Fitting a minibinder to molybdopterin synthase

A tryptophan, with a broad ring system and a single NH on its side chain, sits on a strand of our target, the molybdopterin synthase catalytic subunit from Verrucomicrobiota.

Target sequence: MSVGISVSLIDGPLERPRISFPLEGATGVIVEFFGVVRGCERGRSIVALDYEAYRAMAQKELERIAEEVGDRGLCHELVLIHRIGRVPVGEPSLYLRVSAERRGTAFRIAEEVIRRLKTDVPIWKAAVDAEADPKAAETVRESGSSRFRAPS

Starting minibinder, 93 residues long: SEEILRRFRRQIEELRRFLRRVERAAAPFPELKEPVRSARLWLGYLQAHLADMTRMPPGELRRPFRQMAVGIENLREQLEDIREEAEELRRRQ

Every structure and binding outcome here is computed, and none has been measured. Each mutant makes one replacement in the binder and is compared with the baseline, the best design so far. The first baseline is the starting design, which has no reliably predicted position on the target.

Q: Is the interaction with the target likely to be reinforced by W42Y, in the binder's second helix?

A: No, it is likely undermined. Tyrosine keeps an aromatic ring but is smaller and carries a hydroxyl. Neither design docks convincingly, so no particular contact can be blamed.

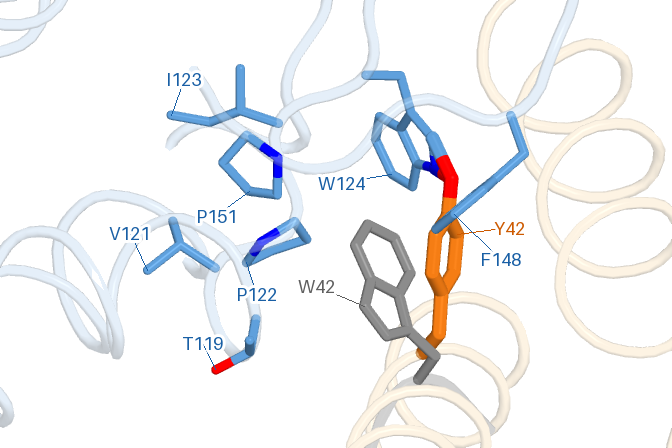
W42Y, with the old side chain in gray, the new one in orange, and target residues including T119, V121 and W124 in blue. Here and below, any dashes link polar atoms that lie close in one sampled model; some don't hold up in repeat predictions, and the text doesn't count them.

Q: True or false: E77Y, in the third helix, would cost the binder some of its predicted binding.

A: False; predicted binding stays about the same. A negative charge gives way to a neutral aromatic ring, but the binder's placement remains uncertain, and the replacement is not kept.

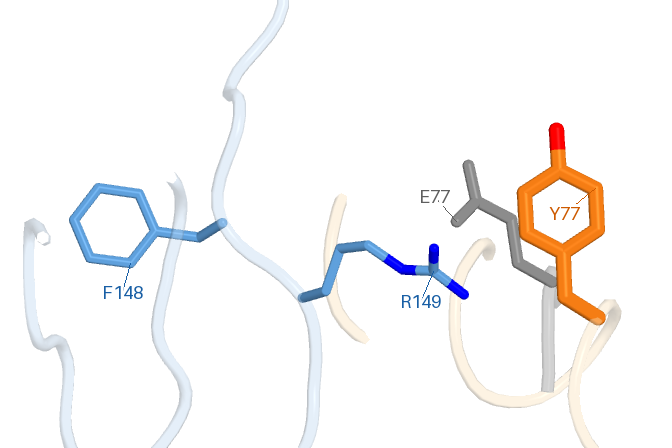
E77Y with target residues F148 and R149.

Q: Would the D81Q mutant be a stronger or a weaker candidate for binding the target?

A: Weaker, the prediction suggests. This third-helix position trades a short acid for a longer, neutral amide. The charge may matter, though there is no dependable complex in which to check.

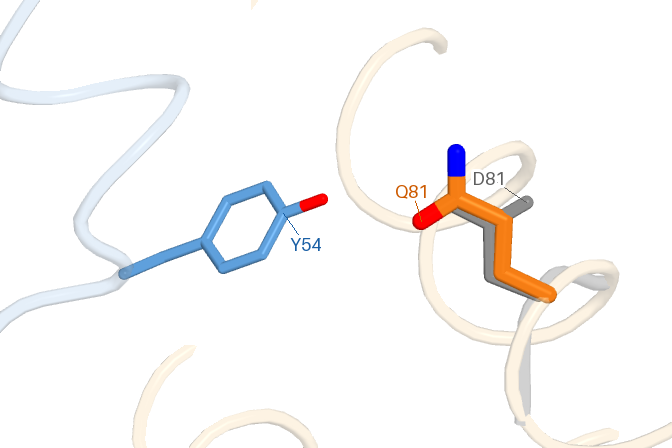
D81Q with target Y54, the old binder superimposed on the mutant's pose.

Q: What is R37Y, in the second helix, expected to do to the interaction?

A: It is expected to loosen it. A flexible, positively charged side chain becomes a stiffer, neutral one. With neither design firmly placed, the cause stays open.

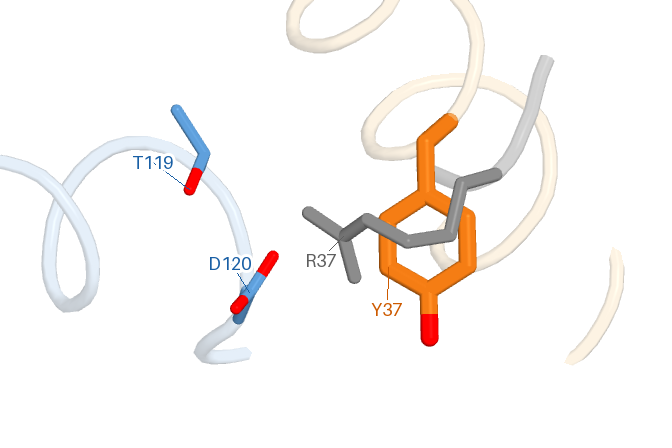
R37Y with target residues T119 and D120.

Q: Does the A48I mutant weaken or strengthen the modelled association with the target?

A: It does neither. Isoleucine adds branched, nonpolar bulk to the second helix without settling the binder onto a site. The baseline keeps its alanine.

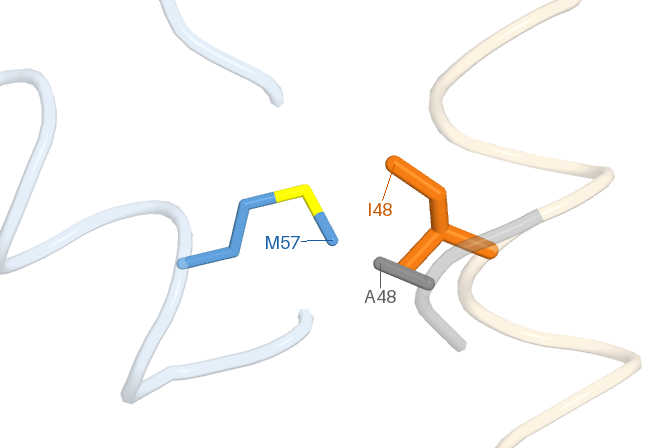
A48I with target residue M57.

Q: Does V70F, in the third helix, help or hurt predicted binding?

A: Neither. Phenylalanine offers more hydrophobic surface than valine, yet the docking is still unresolved, and valine stays.

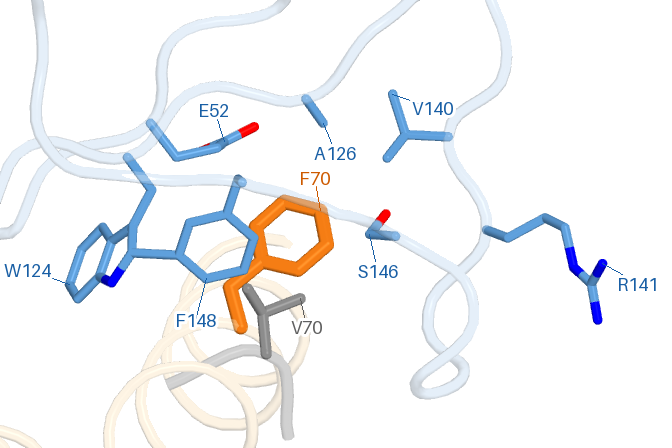
V70F with target residues including E52, W124 and A126.

Q: Is R37V likely to reinforce the interaction?

A: No, it likely undermines it. Small valine and large tyrosine both fare worse at this second-helix position, which suggests that arginine's charge or reach is useful. No trustworthy contacts are available to confirm this.

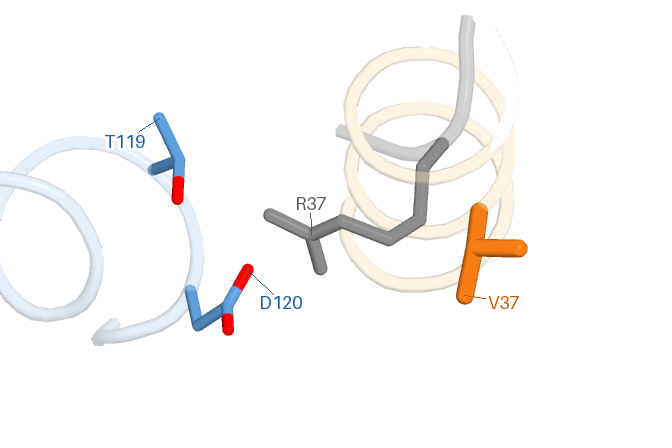
R37V with target residues T119 and D120.

Q: True or false: R66F, in the third helix, would cost the binder some predicted binding.

A: True, predicted binding is lost. A charged side chain that is comfortable in water becomes an oily ring. Both complexes are too uncertain to explain the loss.

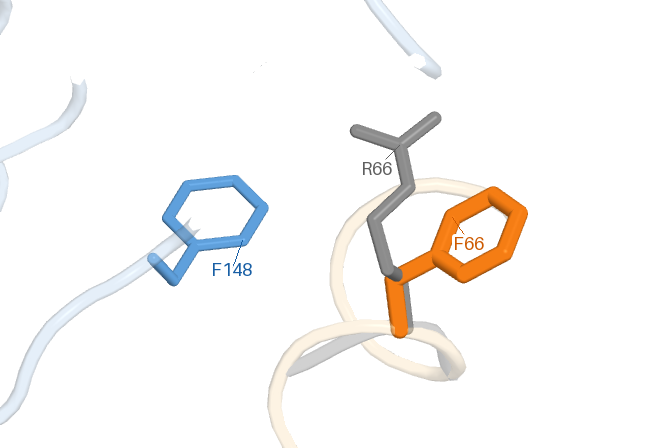
R66F with target F148, the old binder superimposed on the mutant's pose.

Q: Would Y45N, in the second helix, make a stronger or a weaker candidate?

A: A weaker one, by prediction. Asparagine can still form hydrogen bonds but lacks tyrosine's reach and flat packing surface. That is only a possible cause, since neither design has a settled position. The starting design is still the baseline.

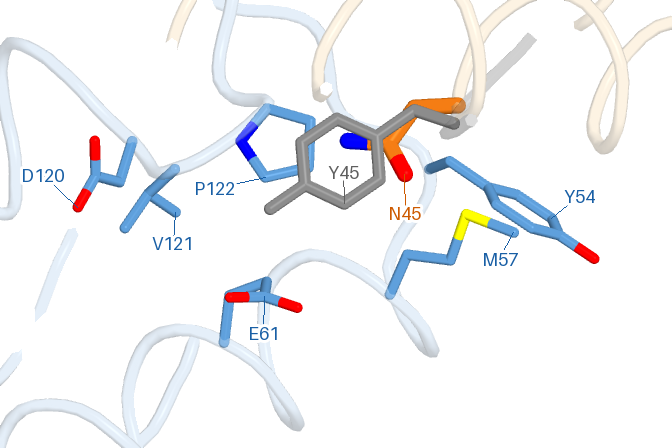
Y45N with target residues including M57, E61, D120 and P122.

Q: What does H49L, in the second helix, do to the modelled interaction?

A: It tightens it greatly, and this mutant becomes the baseline. The binder now has a well-defined predicted position, with its L49 resting against target Y54 and W124. Histidine is polar and costly to remove from water unless its nitrogens find partners. Leucine has no such need, so it plausibly suits this aromatic patch better.

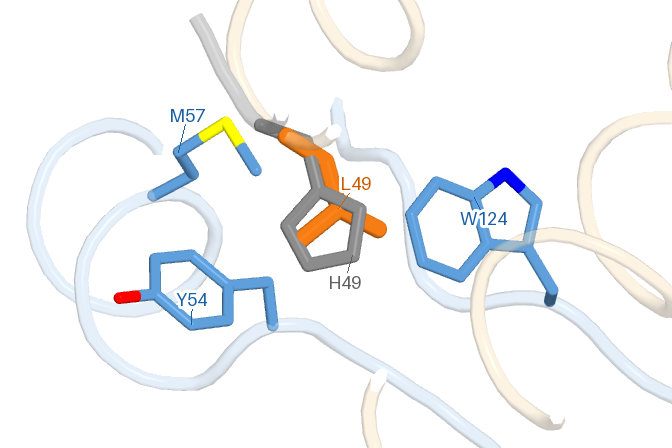
H49L with target residues Y54, M57 and W124.

Q: Does Q67R, in the third helix, weaken or strengthen the predicted association?

A: It weakens it severely. In the baseline, binder Q67 lies against target E52 and A53 and forms a hydrogen bond with the A53 backbone. With arginine, the binder can no longer be placed reliably. A positive charge might seem attractive beside target E52, but the longer side chain probably cannot reproduce the amide's fit to the backbone.

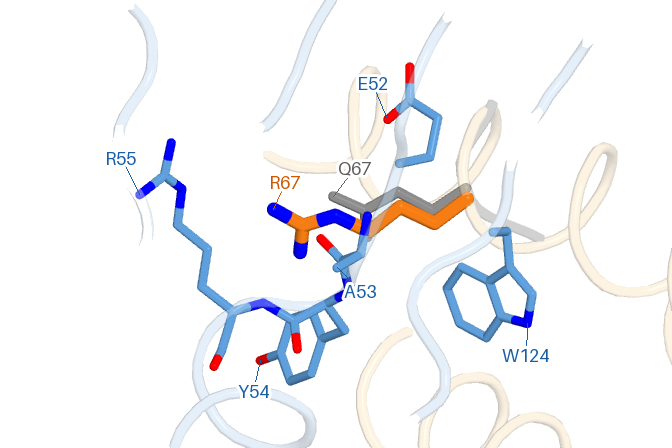
Q67R overlaid on the baseline's pose, with target residues including E52, A53 and R55.

Q: Does Q67E help or hurt predicted binding?

A: It hurts a great deal, and the docking again becomes uncertain. Glutamate has nearly the shape of glutamine, so size alone is an unlikely explanation. It lacks the amide's hydrogen bond donor, which the target A53 backbone may require, and it would bring a negative charge next to target E52. Glutamine stays.

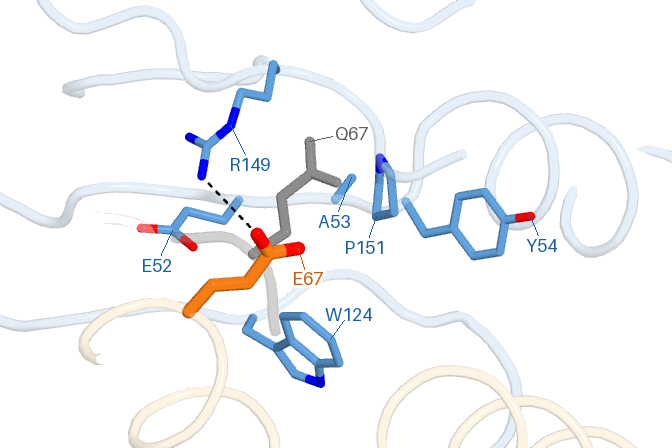
Q67E with target residues including E52, A53 and Y54.

Q: Is the interaction likely to be reinforced by V70M, in the third helix?

A: Yes, it is likely reinforced, and V70M joins H49L in the baseline. Valine touches target E52, W124, K125 and A126. Methionine keeps all of these and also reaches target D50. Nearby, binder R63 now packs against target E52, and binder Q67 against target W124.

A long, flexible side chain probably spreads over these strands better than valine does. Phenylalanine brings no gain here, but that mutant lacks H49L, so the two are not directly comparable.

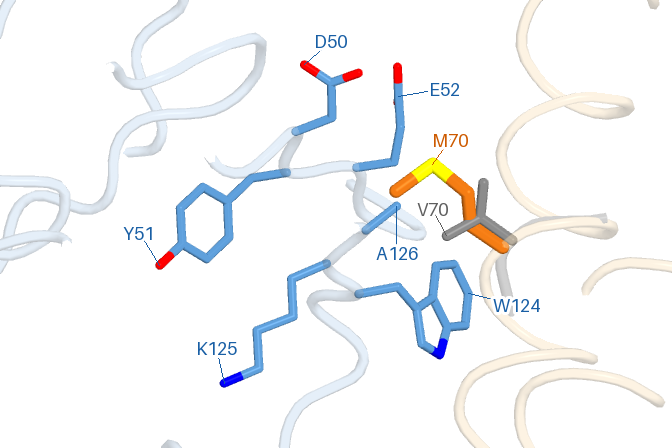
V70M with target residues including D50, E52, W124 and A126.

Q: True or false: with M70 now in the binder, Q67E would cost some predicted binding.

A: True, and the predicted loss is large. Binder Q67 contacts target E52, A53 and W124 in this baseline and still bonds to the A53 backbone. The glutamate mutant has no dependable placement. The extra packing apparently cannot make up for turning this amide into an acid, and the baseline stands.

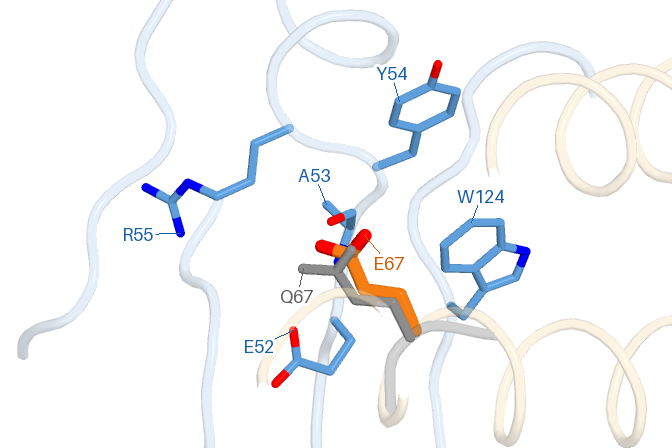
Q67E overlaid on the baseline's pose, with target residues including E52, A53 and W124.

Q: Would W42Q, in the second helix, make a stronger or a weaker candidate?

A: A far stronger one, the prediction suggests, and the replacement is kept. Binder W42 leans on target W124 and forms a hydrogen bond with the backbone of target T119. Glutamine instead forms hydrogen bonds with the backbone of target V121 and with W124. Binder Y45 also gains contact with target V121. The gain comes despite the loss of a salt bridge from binder E34 to target R115, and of packing between binder Q67 and target W124.

A slim amide that both donates and accepts hydrogen bonds seems to match these polar groups better than a bulky ring. That reading also fits W42Y, which keeps a ring and does worse in the starting design.

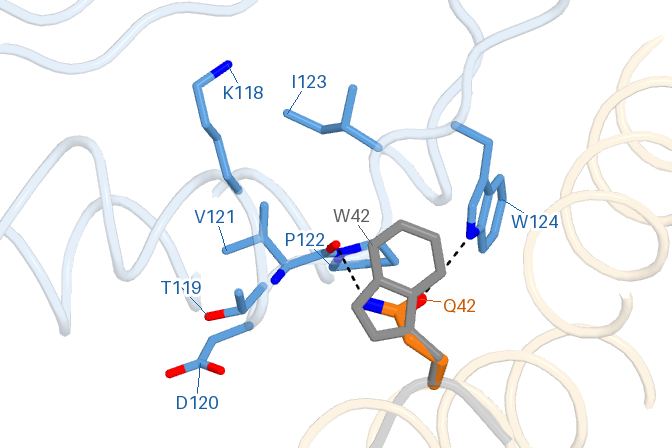
W42Q with target residues including T119, V121 and W124.

The best design overall carries W42Q, H49L and V70M. It is predicted to bind far better than the start, through a confidently modelled interface.

Its sequence: SEEILRRFRRQIEELRRFLRRVERAAAPFPELKEPVRSARLQLGYLQALLADMTRMPPGELRRPFRQMAMGIENLREQLEDIREEAEELRRRQ

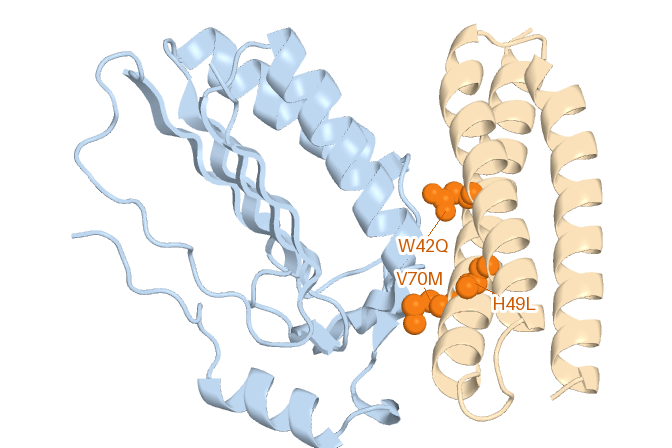
The final complex, with the target in pale blue, the binder in pale orange and the side chains that differ from the start as orange spheres.

The predictions favor a binder whose second and third helices gather around target W124 with a mix of nonpolar side chains and neutral amides. Leucine at binder position 49 covers target Y54 and W124, while methionine at 70 spans the strands bearing target D50 and W124. Glutamines at 42 and 67 bond to the target backbone at V121 and A53, respectively. Tyrosine at 45 lies across target M57, E61 and D120 through P122.

Complementary charges surround this center in the final model. Binder R37 pairs with target D120, binder R63 with target D11 and E52, binder R66 with target E52, and binder E77 and D81 with target R42. These pairs may explain the early losses at 37, 66 and 81, though those mutants have no reliable structures and E77Y makes little difference.

Above all, the predictions argue against arginine or glutamate at binder position 67, histidine at 49 and a large aromatic ring at 42. More tentatively, they favor keeping the ring at 45 and the charges at 37, 66 and 81.